# Mutating an antibody Fv against a beta-lactamase-related protein

The target is a beta-lactamase-related domain-containing protein from Bacillales.

Target sequence: MATCSTWMYKGISPSVFRALQQVGRRQGFAIPNTASGKFTISVVSMNVGFQYAWDTNAQTLLLQCDNKPMLLGCGTIKSFADKIIAESGGKPG

Starting Fv, with heavy (H:) and light (L:) chains each numbered sequentially: VH: QVQLVQSGAEVKKPGASVKVSCKASGYLPLLDVYNWMRQAPGQGLEWMGWILRFFRLPKYADKFQGRVTFTLDTSISTAYMELSRLRSDDTAVYYCARFPDESTPEDYWGQGTLVTVSS VL: DVVMTQSPLSLPVTLGQPASISCRSSQSLLHSNGNTYLHWYLQKPGQSPQLLIYKASNRYSGVPDRFSGSGSGTDFTLKISRVEAEDVGVYYCMQNVQVPFTFGQGTKLEIK

Co-folded model of the target and the binder:
């Protein structure tokens, strides 16, 4: 069941996707080495779940938060996602 | 490496408020968490709550709800704990810390801040 | 709240001998992600607590290998294979599986 709107990011080349995975590992979460999948960010026993789909031809990444604590709003989670994508070399759509 | 440096000792009268600072130096991950604890003289450790730095989202232990406020000044990498309506049994050393969690095994504690509440 | 109960509360030990400290929780500390969020700290006189063991059995960086942690569920043990003078202080177990995060009462280790 979806919790937030789907967000699109641009400029997600293979090198940017690898950088995104590296940024994730530094932040304590693992993004699968697949064009689509799920991952979870955990902090202080709270989970924020995501599913994603990466179109390697269009170089776009669709990201959706599908599980979140009630205390965290979708706008706040999007700000976090935007920061991580930017650190990896991607752009908001 | 991360270092947490807290403000100096304070002496307060009952009914007053105290605000303890905790300044971080070094790299902080985006999902960083400031925990606050206290330790009365000769006693054990008591968790007061946490604040998520990026999200500015506090969680307070029920015992302190309504008397404690956690805030942040990200421009100087500093977290604050303010405790109001002090009473003598609030005399303690107050600590800020990061605990091991899913994102990192790293553990950092401030040096502690003695707050003495006496008439 | 998760109650953390340590025993013994006072532990006099002869230098070079082993020491063992028990921590029992009122609820399982096993998280749904498979990790056990039980940590052991040493607070030396006049100092902040320092981490020894995290997630029940992992030795923290820089901690001597004479320290080990074991246990699961609700029963945990910290062992020191040979106590040294620098090991004096108060030992705490702590859980951060659910709020409020809680500590045991402490075990004061002294050289007799």
């Amino acid at each position: 069941m979806a919790t937030c709107s789907t967000w699109m990011y641009k400029g997600i080349s293979p090198s940017v996707f690898r950088a995104l995975q590296q940024v994730g590992r530094r932040q304590g979460f693992a993004i699968p080495n697949t064009a689509s999948g799920k991952f979870t960010i955990s902090v202080v026993s709270m989970n924020v779940g995501f599913q994603y789909a990466w179109d390697t031809n269009a170089q776009t990444l669709l990201l959706q938060c599908d599980n979140k604590p009630m205390l965290l709003g979708c706008g706040t989670i999007k700000s976090f996602a935007d920061k991580i994508i930017a650190e990896s070399g991607g752009k908001p759509g | 490496q991360v270092q947490l440096v807290q403000s100096g000792a304070e002496v307060k009268k009952p009914g007053a408020s105290v605000k303890v600072s905790c300044k971080a130096s070094g790299y902080l991950p985006l999902l960083d968490v400031y925990n606050w604890m206290r330790q009365a003289p000769g006693q054990g450790l008591e968790w007061m709550g946490w604040i998520l730095r990026f999200f500015r989202l506090p969680k307070y232990a029920d015992k302190f709800q309504g008397r404690v406020t956690f805030t942040l000044d990200t421009s100087i990498s500093t977290a604050y704990m303010e405790l109001s309506r002090l009473r003598s049994d609030d005399t303690a050393v107050y600590y800020c810390a990061r605990f091991p969690d899913e994102s990192t095994p790293e553990d950092y504690w401030g040096q502690g801040t003695l707050v003495t509440v006496s008439s | 709240d998760v109650v953390m109960t340590q025993s013994p509360l006072s532990l006099p030990v002869t230098l070079g001998q082993p020491a063992s400290i028990s921590c029992r929780s009122s609820q399982s500390l096993l998280h749904s992600n498979g990790n056990t969020y039980l940590h052991w700290y040493l607070q030396k006189p006049g100092q902040s607590p320092q981490l020894l063991i995290y997630k029940a059995s992992n030795r923290y960086s820089g901690v001597p290998d004479r320290f080990s942690g074991s246990g699961s569920g609700t029963d945990f043990t910290l062992k020191i294979s040979r106590v040294e003078a620098e090991d004096v202080g108060v030992y705490y177990c702590m859980q951060n599986v659910q709020v409020p995060f809680t500590f045991g009462q402490g075990t004061k280790l002294e050289i007799k």

Every structure and outcome here is computed rather than measured.

## Design 1

H:W50L + H:F54L replaces two aromatics: H:W50 lies against target V44 and M46, and H:F54 against target S79 and F80. The mutant is predicted to be strongly affinity-reducing. No reliable binding mode emerges, perhaps because leucines cannot cover the same surface. The starting Fv remains the working design.

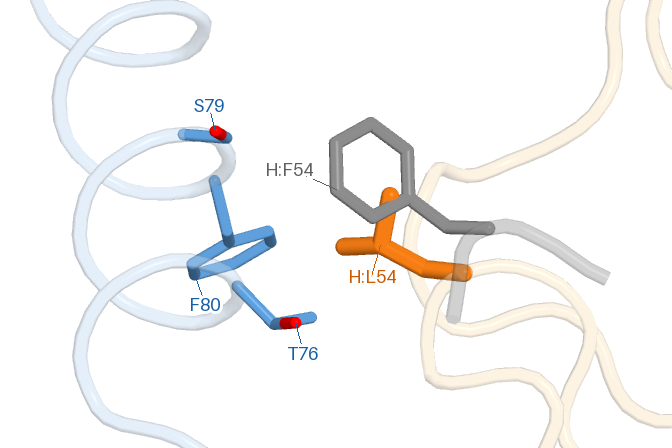
H:F54L beside target T76, S79 and F80, with the old side chain gray, the new one orange and target residues blue. The close-ups each come from a single predicted structure, whose polar contacts are dashed; the text goes by what most predictions agree on, which may be fewer bonds.

## Design 2

H:L30Y + H:L31I + H:F54Y + H:F55I changes four residues that all touch target F80. If these mutations are introduced, binding is expected to weaken greatly. The Fv cannot be placed with confidence, which suggests that side-chain shape matters around F80.

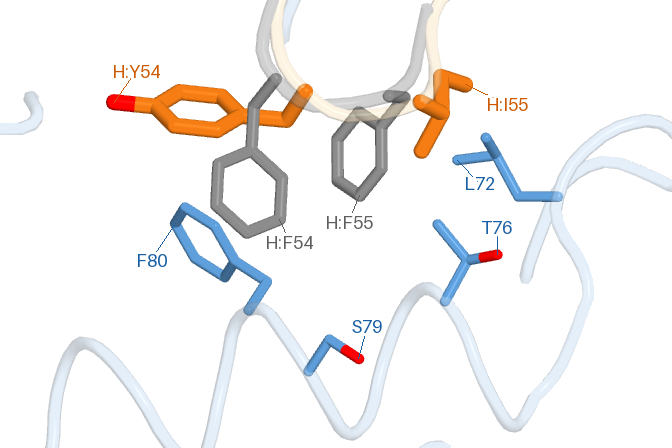
H:F55I + H:F54Y, overlaid on the earlier pose, with target L72, T76, S79 and F80.

## Design 3

H:L30D + H:L31Y alters two leucines. H:L30 contacts target Q27, F80, K83 and I84, while H:L31 contacts target I41 and F80. With both mutations present, the binder's modelled hold loosens sharply. The pose is uncertain; a charge and a bulkier ring may fit this largely nonpolar patch poorly.

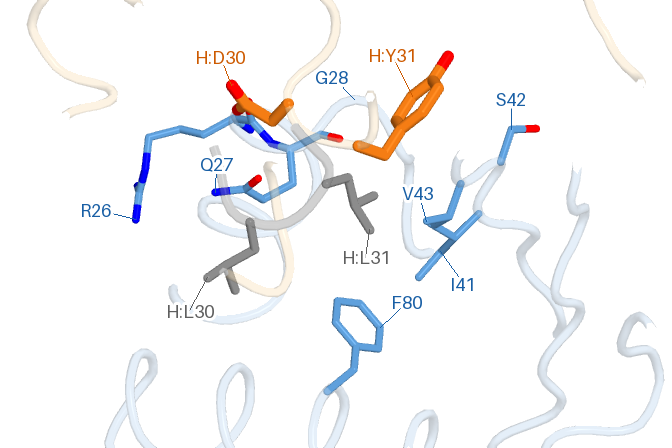
H:L30D + H:L31Y with target Q27, I41 and F80.

## Design 4

In H:L57D + H:S103R, the original leucine rests on target M46, L71 and L72, and the serine grazes target Q27 and G28. The variant shows much poorer predicted binding. It has no dependable pose, and either new charge could be costly to bury.

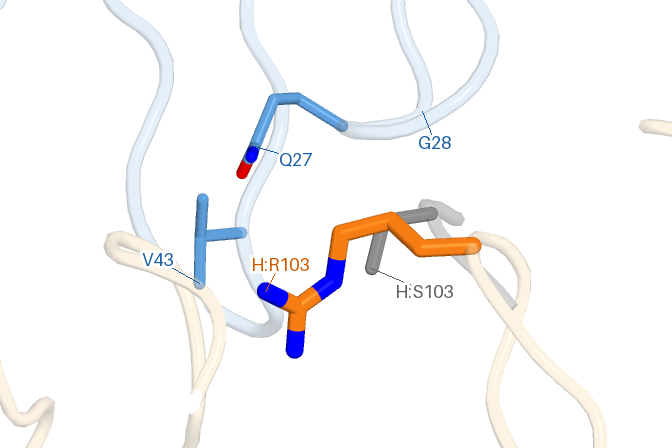
H:S103R with target Q27, G28 and V43.

## Design 5

H:W50F + H:F55H swaps the ring on target V44 and M46 and the ring on target L72, T76 and F80. Here is what the pair does: it lowers predicted affinity steeply. The new contacts are unresolved, but smaller rings, one more polar, may cover these hydrophobic residues less well.

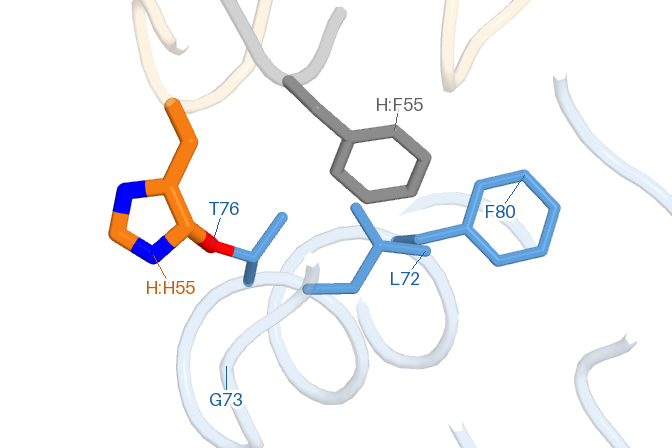
H:F55H with target L72, T76 and F80.

## Design 6

H:L57K replaces the leucine touching target M46, L71 and L72. The prediction classifies this mutant as affinity-enhancing, and it becomes the working design.

The lysine keeps only the L71 contact. Elsewhere, H:W50 gains target L71, H:F55 gains target V43, and L:H31 hydrogen-bonds to the backbone of target S45. Lysine's hydrocarbon stem plausibly preserves some packing while its neighbors settle more favorably.

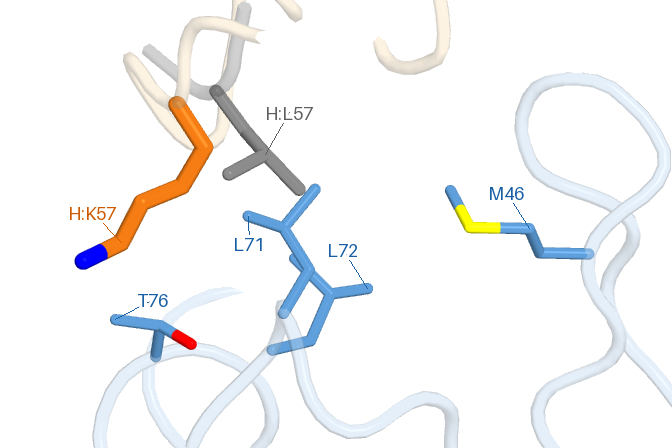
H:L57K with target M46, L71 and L72.

## Design 7

H:L30N + H:E102N changes a leucine that contacts target Q27, F80 and K83 and a glutamate beside target S42. If the pair is introduced, predicted binding weakens greatly.

The pose shifts: H:N30 only brushes target G28, H:N102 meets target S45, and H:L31 loses target F80. Losing the leucine's packing and its backbone hydrogen bond to Q27 may unseat the loop, though neither mutation is tested alone.

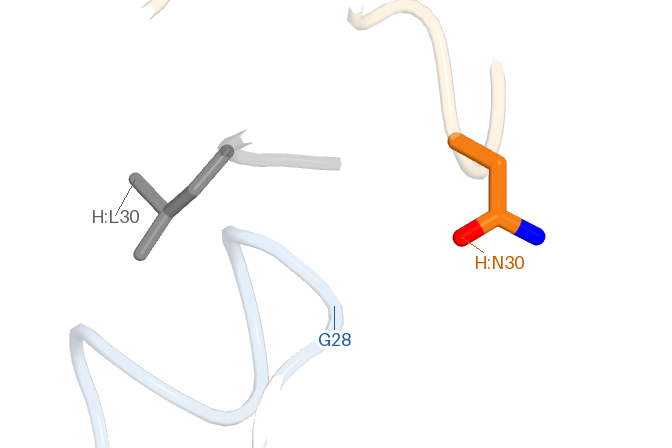
H:L30N near target G28, with the old binder overlaid on the new pose.

## Design 8

H:S103A + H:T104F edits CDR-H3, where the serine skims target Q27 and G28 and the threonine makes no consistent contact. With both present, the binder's hold is predicted to tighten, and the working design takes them on.

H:A103 now touches target S42, H:F104 lies over target Q27 and G28, and H:L31 gains target Q27 and F29. Glycine leaves the backbone accessible to a flat ring, which may explain the gain, although the alanine could also contribute.

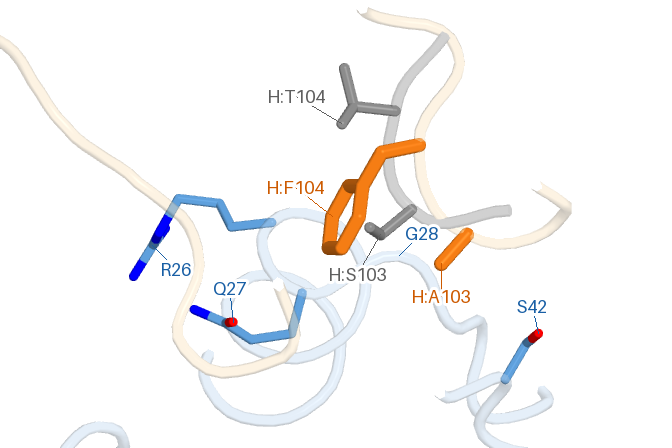
H:S103A + H:T104F with target Q27, G28 and S42.

## Design 9

H:A103Y + L:F101M replaces an alanine against target S42 and a phenylalanine against target V44. This variant shows far poorer computed binding. No trustworthy pose results; tyrosine may crowd the target strand, or methionine may support V44 less well.

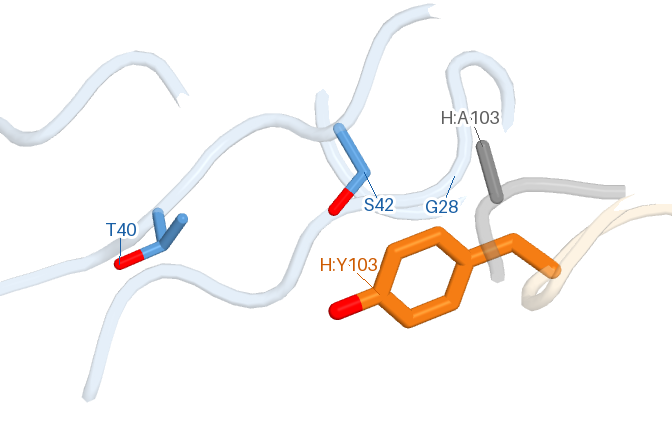
H:A103Y with target G28, T40 and S42.

## Design 10

H:F54Y + H:F55S + H:K57Y + L:H31S changes two rings on target F80, the lysine on target L71 and a histidine now only grazing target S45. Together they lower predicted affinity drastically. The binding mode is unclear, and removing the H:F55 ring is one plausible cause.

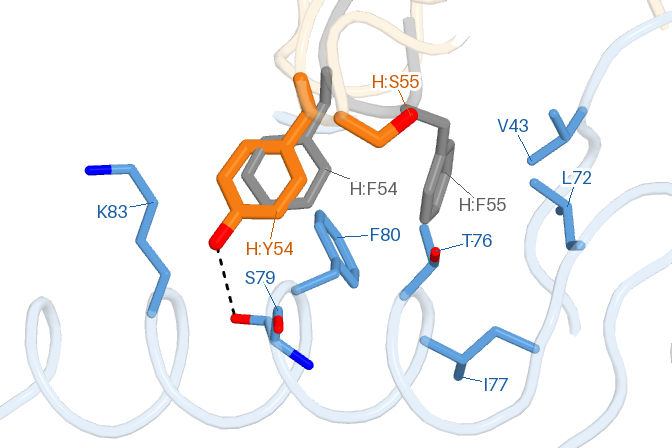
H:F54Y + H:F55S with target V43, L72, T76, F80 and K83.

## Design 11

H:V33A + H:L52I + H:K57L + L:H31N alters residues touching target V44, V43, L71 and, faintly, S45, respectively. The mutant is predicted to be affinity-enhancing, and all four mutations enter the working design.

H:I52 reaches both V43 and V44, while H:A33 nearly withdraws from V44. L:N31 hydrogen-bonds to the S45 backbone, and the restored H:L57 keeps L71. H:A103 gains target G28, but H:L31 loses target Q27 and F29. The branched isoleucine and the hydrogen bond may outweigh the losses, though no single mutation can be credited.

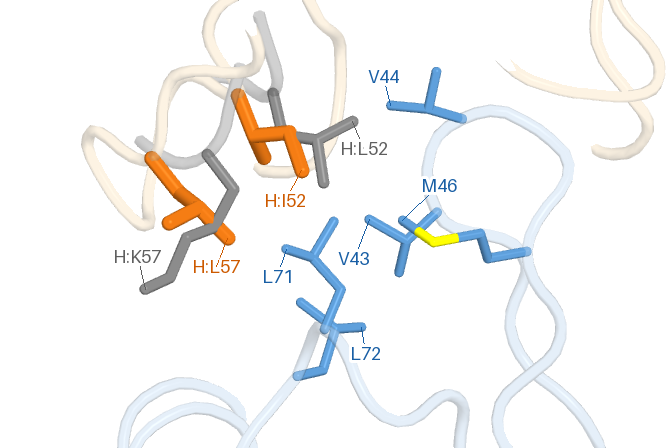
H:L52I + H:K57L with target V43, V44, M46 and L71.

## Design 12

H:F54L + H:F104I removes one ring from target S79, F80 and K83 and another from target Q27 and G28. If both are introduced, binding is expected to weaken severely. No convincing complex forms, possibly because branched side chains cannot reproduce the flat aromatic contacts.

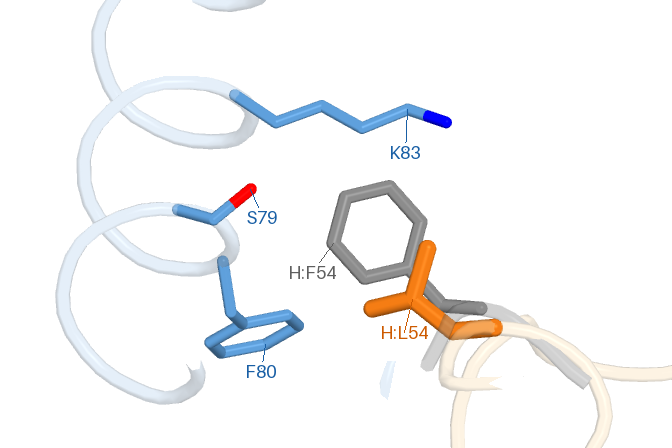
H:F54L with target S79, F80 and K83.

## Design 13

H:P29Q + H:L31M + H:F54T + H:F55Y replaces a proline that brushes target Q27 and three residues surrounding target F80. With this set present, the modelled hold loosens greatly. The pose is unreliable; disturbed packing around F80 or a more flexible CDR-H1 could be responsible.

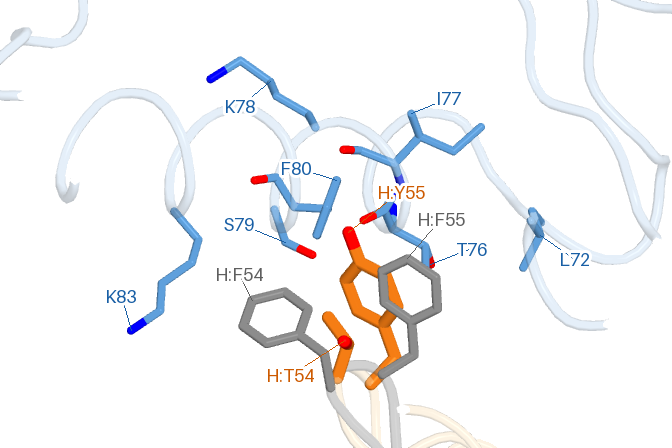
H:F54T + H:F55Y, overlaid on the earlier pose, with target L72, T76, F80 and K83.

## Design 14

In H:F54L + L:N33S, the original phenylalanine spans target S79, F80 and K83, while the asparagine scarcely reaches target N47. The variant shows much poorer predicted binding.

H:L54 keeps F80 and K83 but loses S79. H:L30 also loses target F80, and H:L57 loses target L71. Since L:S33 still grazes N47, the missing ring is the likelier cause.

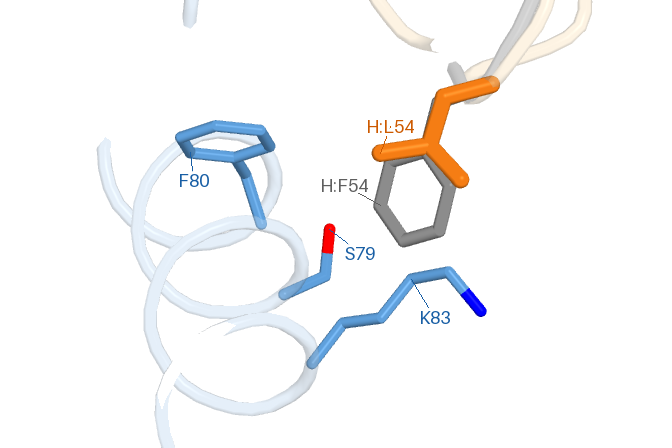
H:F54L with target S79, F80 and K83.

## Design 15

H:A33M + H:I52M + H:F54S + L:N96S changes two residues by target V44, the ring on target S79, F80 and K83, and an asparagine whose backbone hydrogen-bonds to target S45. Their effect is a large drop in predicted affinity. The new contacts cannot be assigned, but serine probably leaves the target helix poorly covered.

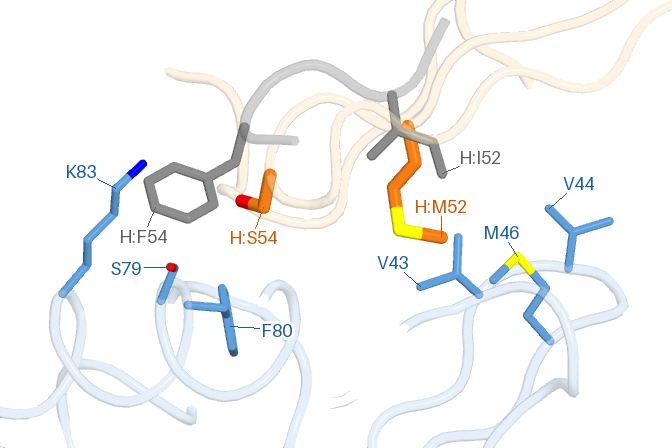
H:I52M + H:F54S with target V43, V44, S79 and F80.

## Design 16

H:P29Q + H:L30S + H:I52M + L:N96H alters the proline near target Q27, the leucine on target Q27, F80 and K83, the isoleucine on target V43 and V44, and the asparagine at target S45. The computed classification is strongly affinity-reducing. No settled pose appears, and the lost H:L30 packing is one possible reason.

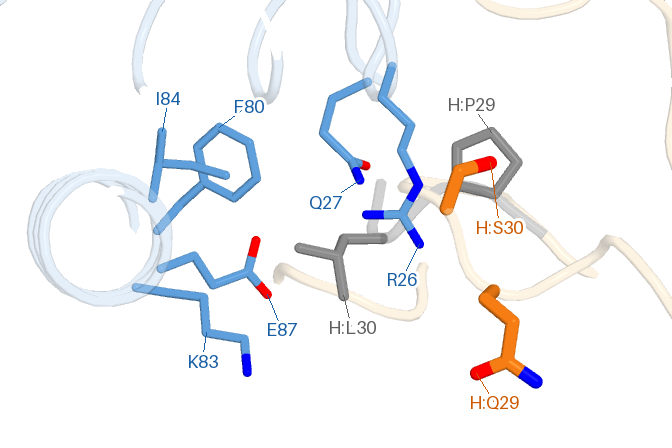
H:P29Q + H:L30S, overlaid on the earlier pose, with target Q27, F80, K83 and I84.

## What the predictions favor

Design 11 is the best overall, with a confidently modelled interface and far better predicted binding than the start. Its net mutations are H:V33A + H:L52I + H:S103A + H:T104F + L:H31N.

Final sequence: VH: QVQLVQSGAEVKKPGASVKVSCKASGYLPLLDAYNWMRQAPGQGLEWMGWIIRFFRLPKYADKFQGRVTFTLDTSISTAYMELSRLRSDDTAVYYCARFPDEAFPEDYWGQGTLVTVSS VL: DVVMTQSPLSLPVTLGQPASISCRSSQSLLNSNGNTYLHWYLQKPGQSPQLLIYKASNRYSGVPDRFSGSGSGTDFTLKISRVEAEDVGVYYCMQNVQVPFTFGQGTKLEIK

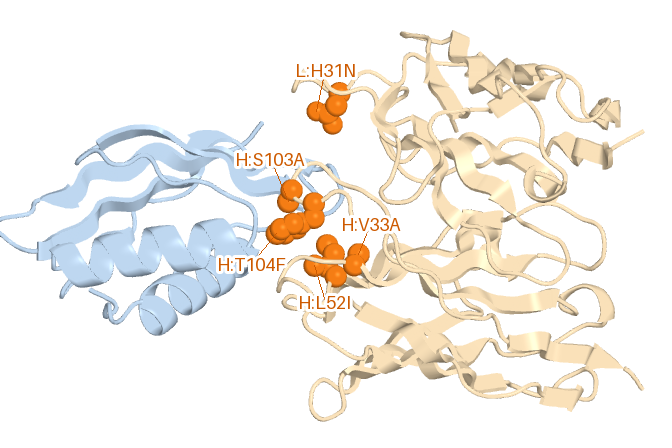
The final complex, with the target pale blue, the binder pale orange and side chains that differ from the start as orange spheres.

The predictions favor a hydrophobic cluster around target F80, with leucines at H:30 and H:31 and phenylalanines at H:54 and H:55. H:W50, H:I52 and L:F101 form a second cluster around target V44. Beside target L71, H:57 accepts leucine or lysine, both of which offer hydrocarbon surface.

At target Q27 and G28, the models prefer a small H:A103 paired with an aromatic H:F104. Hydrogen bonds complete the interface, linking H:Y27 and the H:L30 backbone to target Q27, and L:N31 and the L:N96 backbone to target S45.

The predictions argue against replacing the rings at H:50, H:54 and H:55, making H:30 polar, or enlarging H:103. Those mutations appear only in combinations, so their individual costs remain inferences.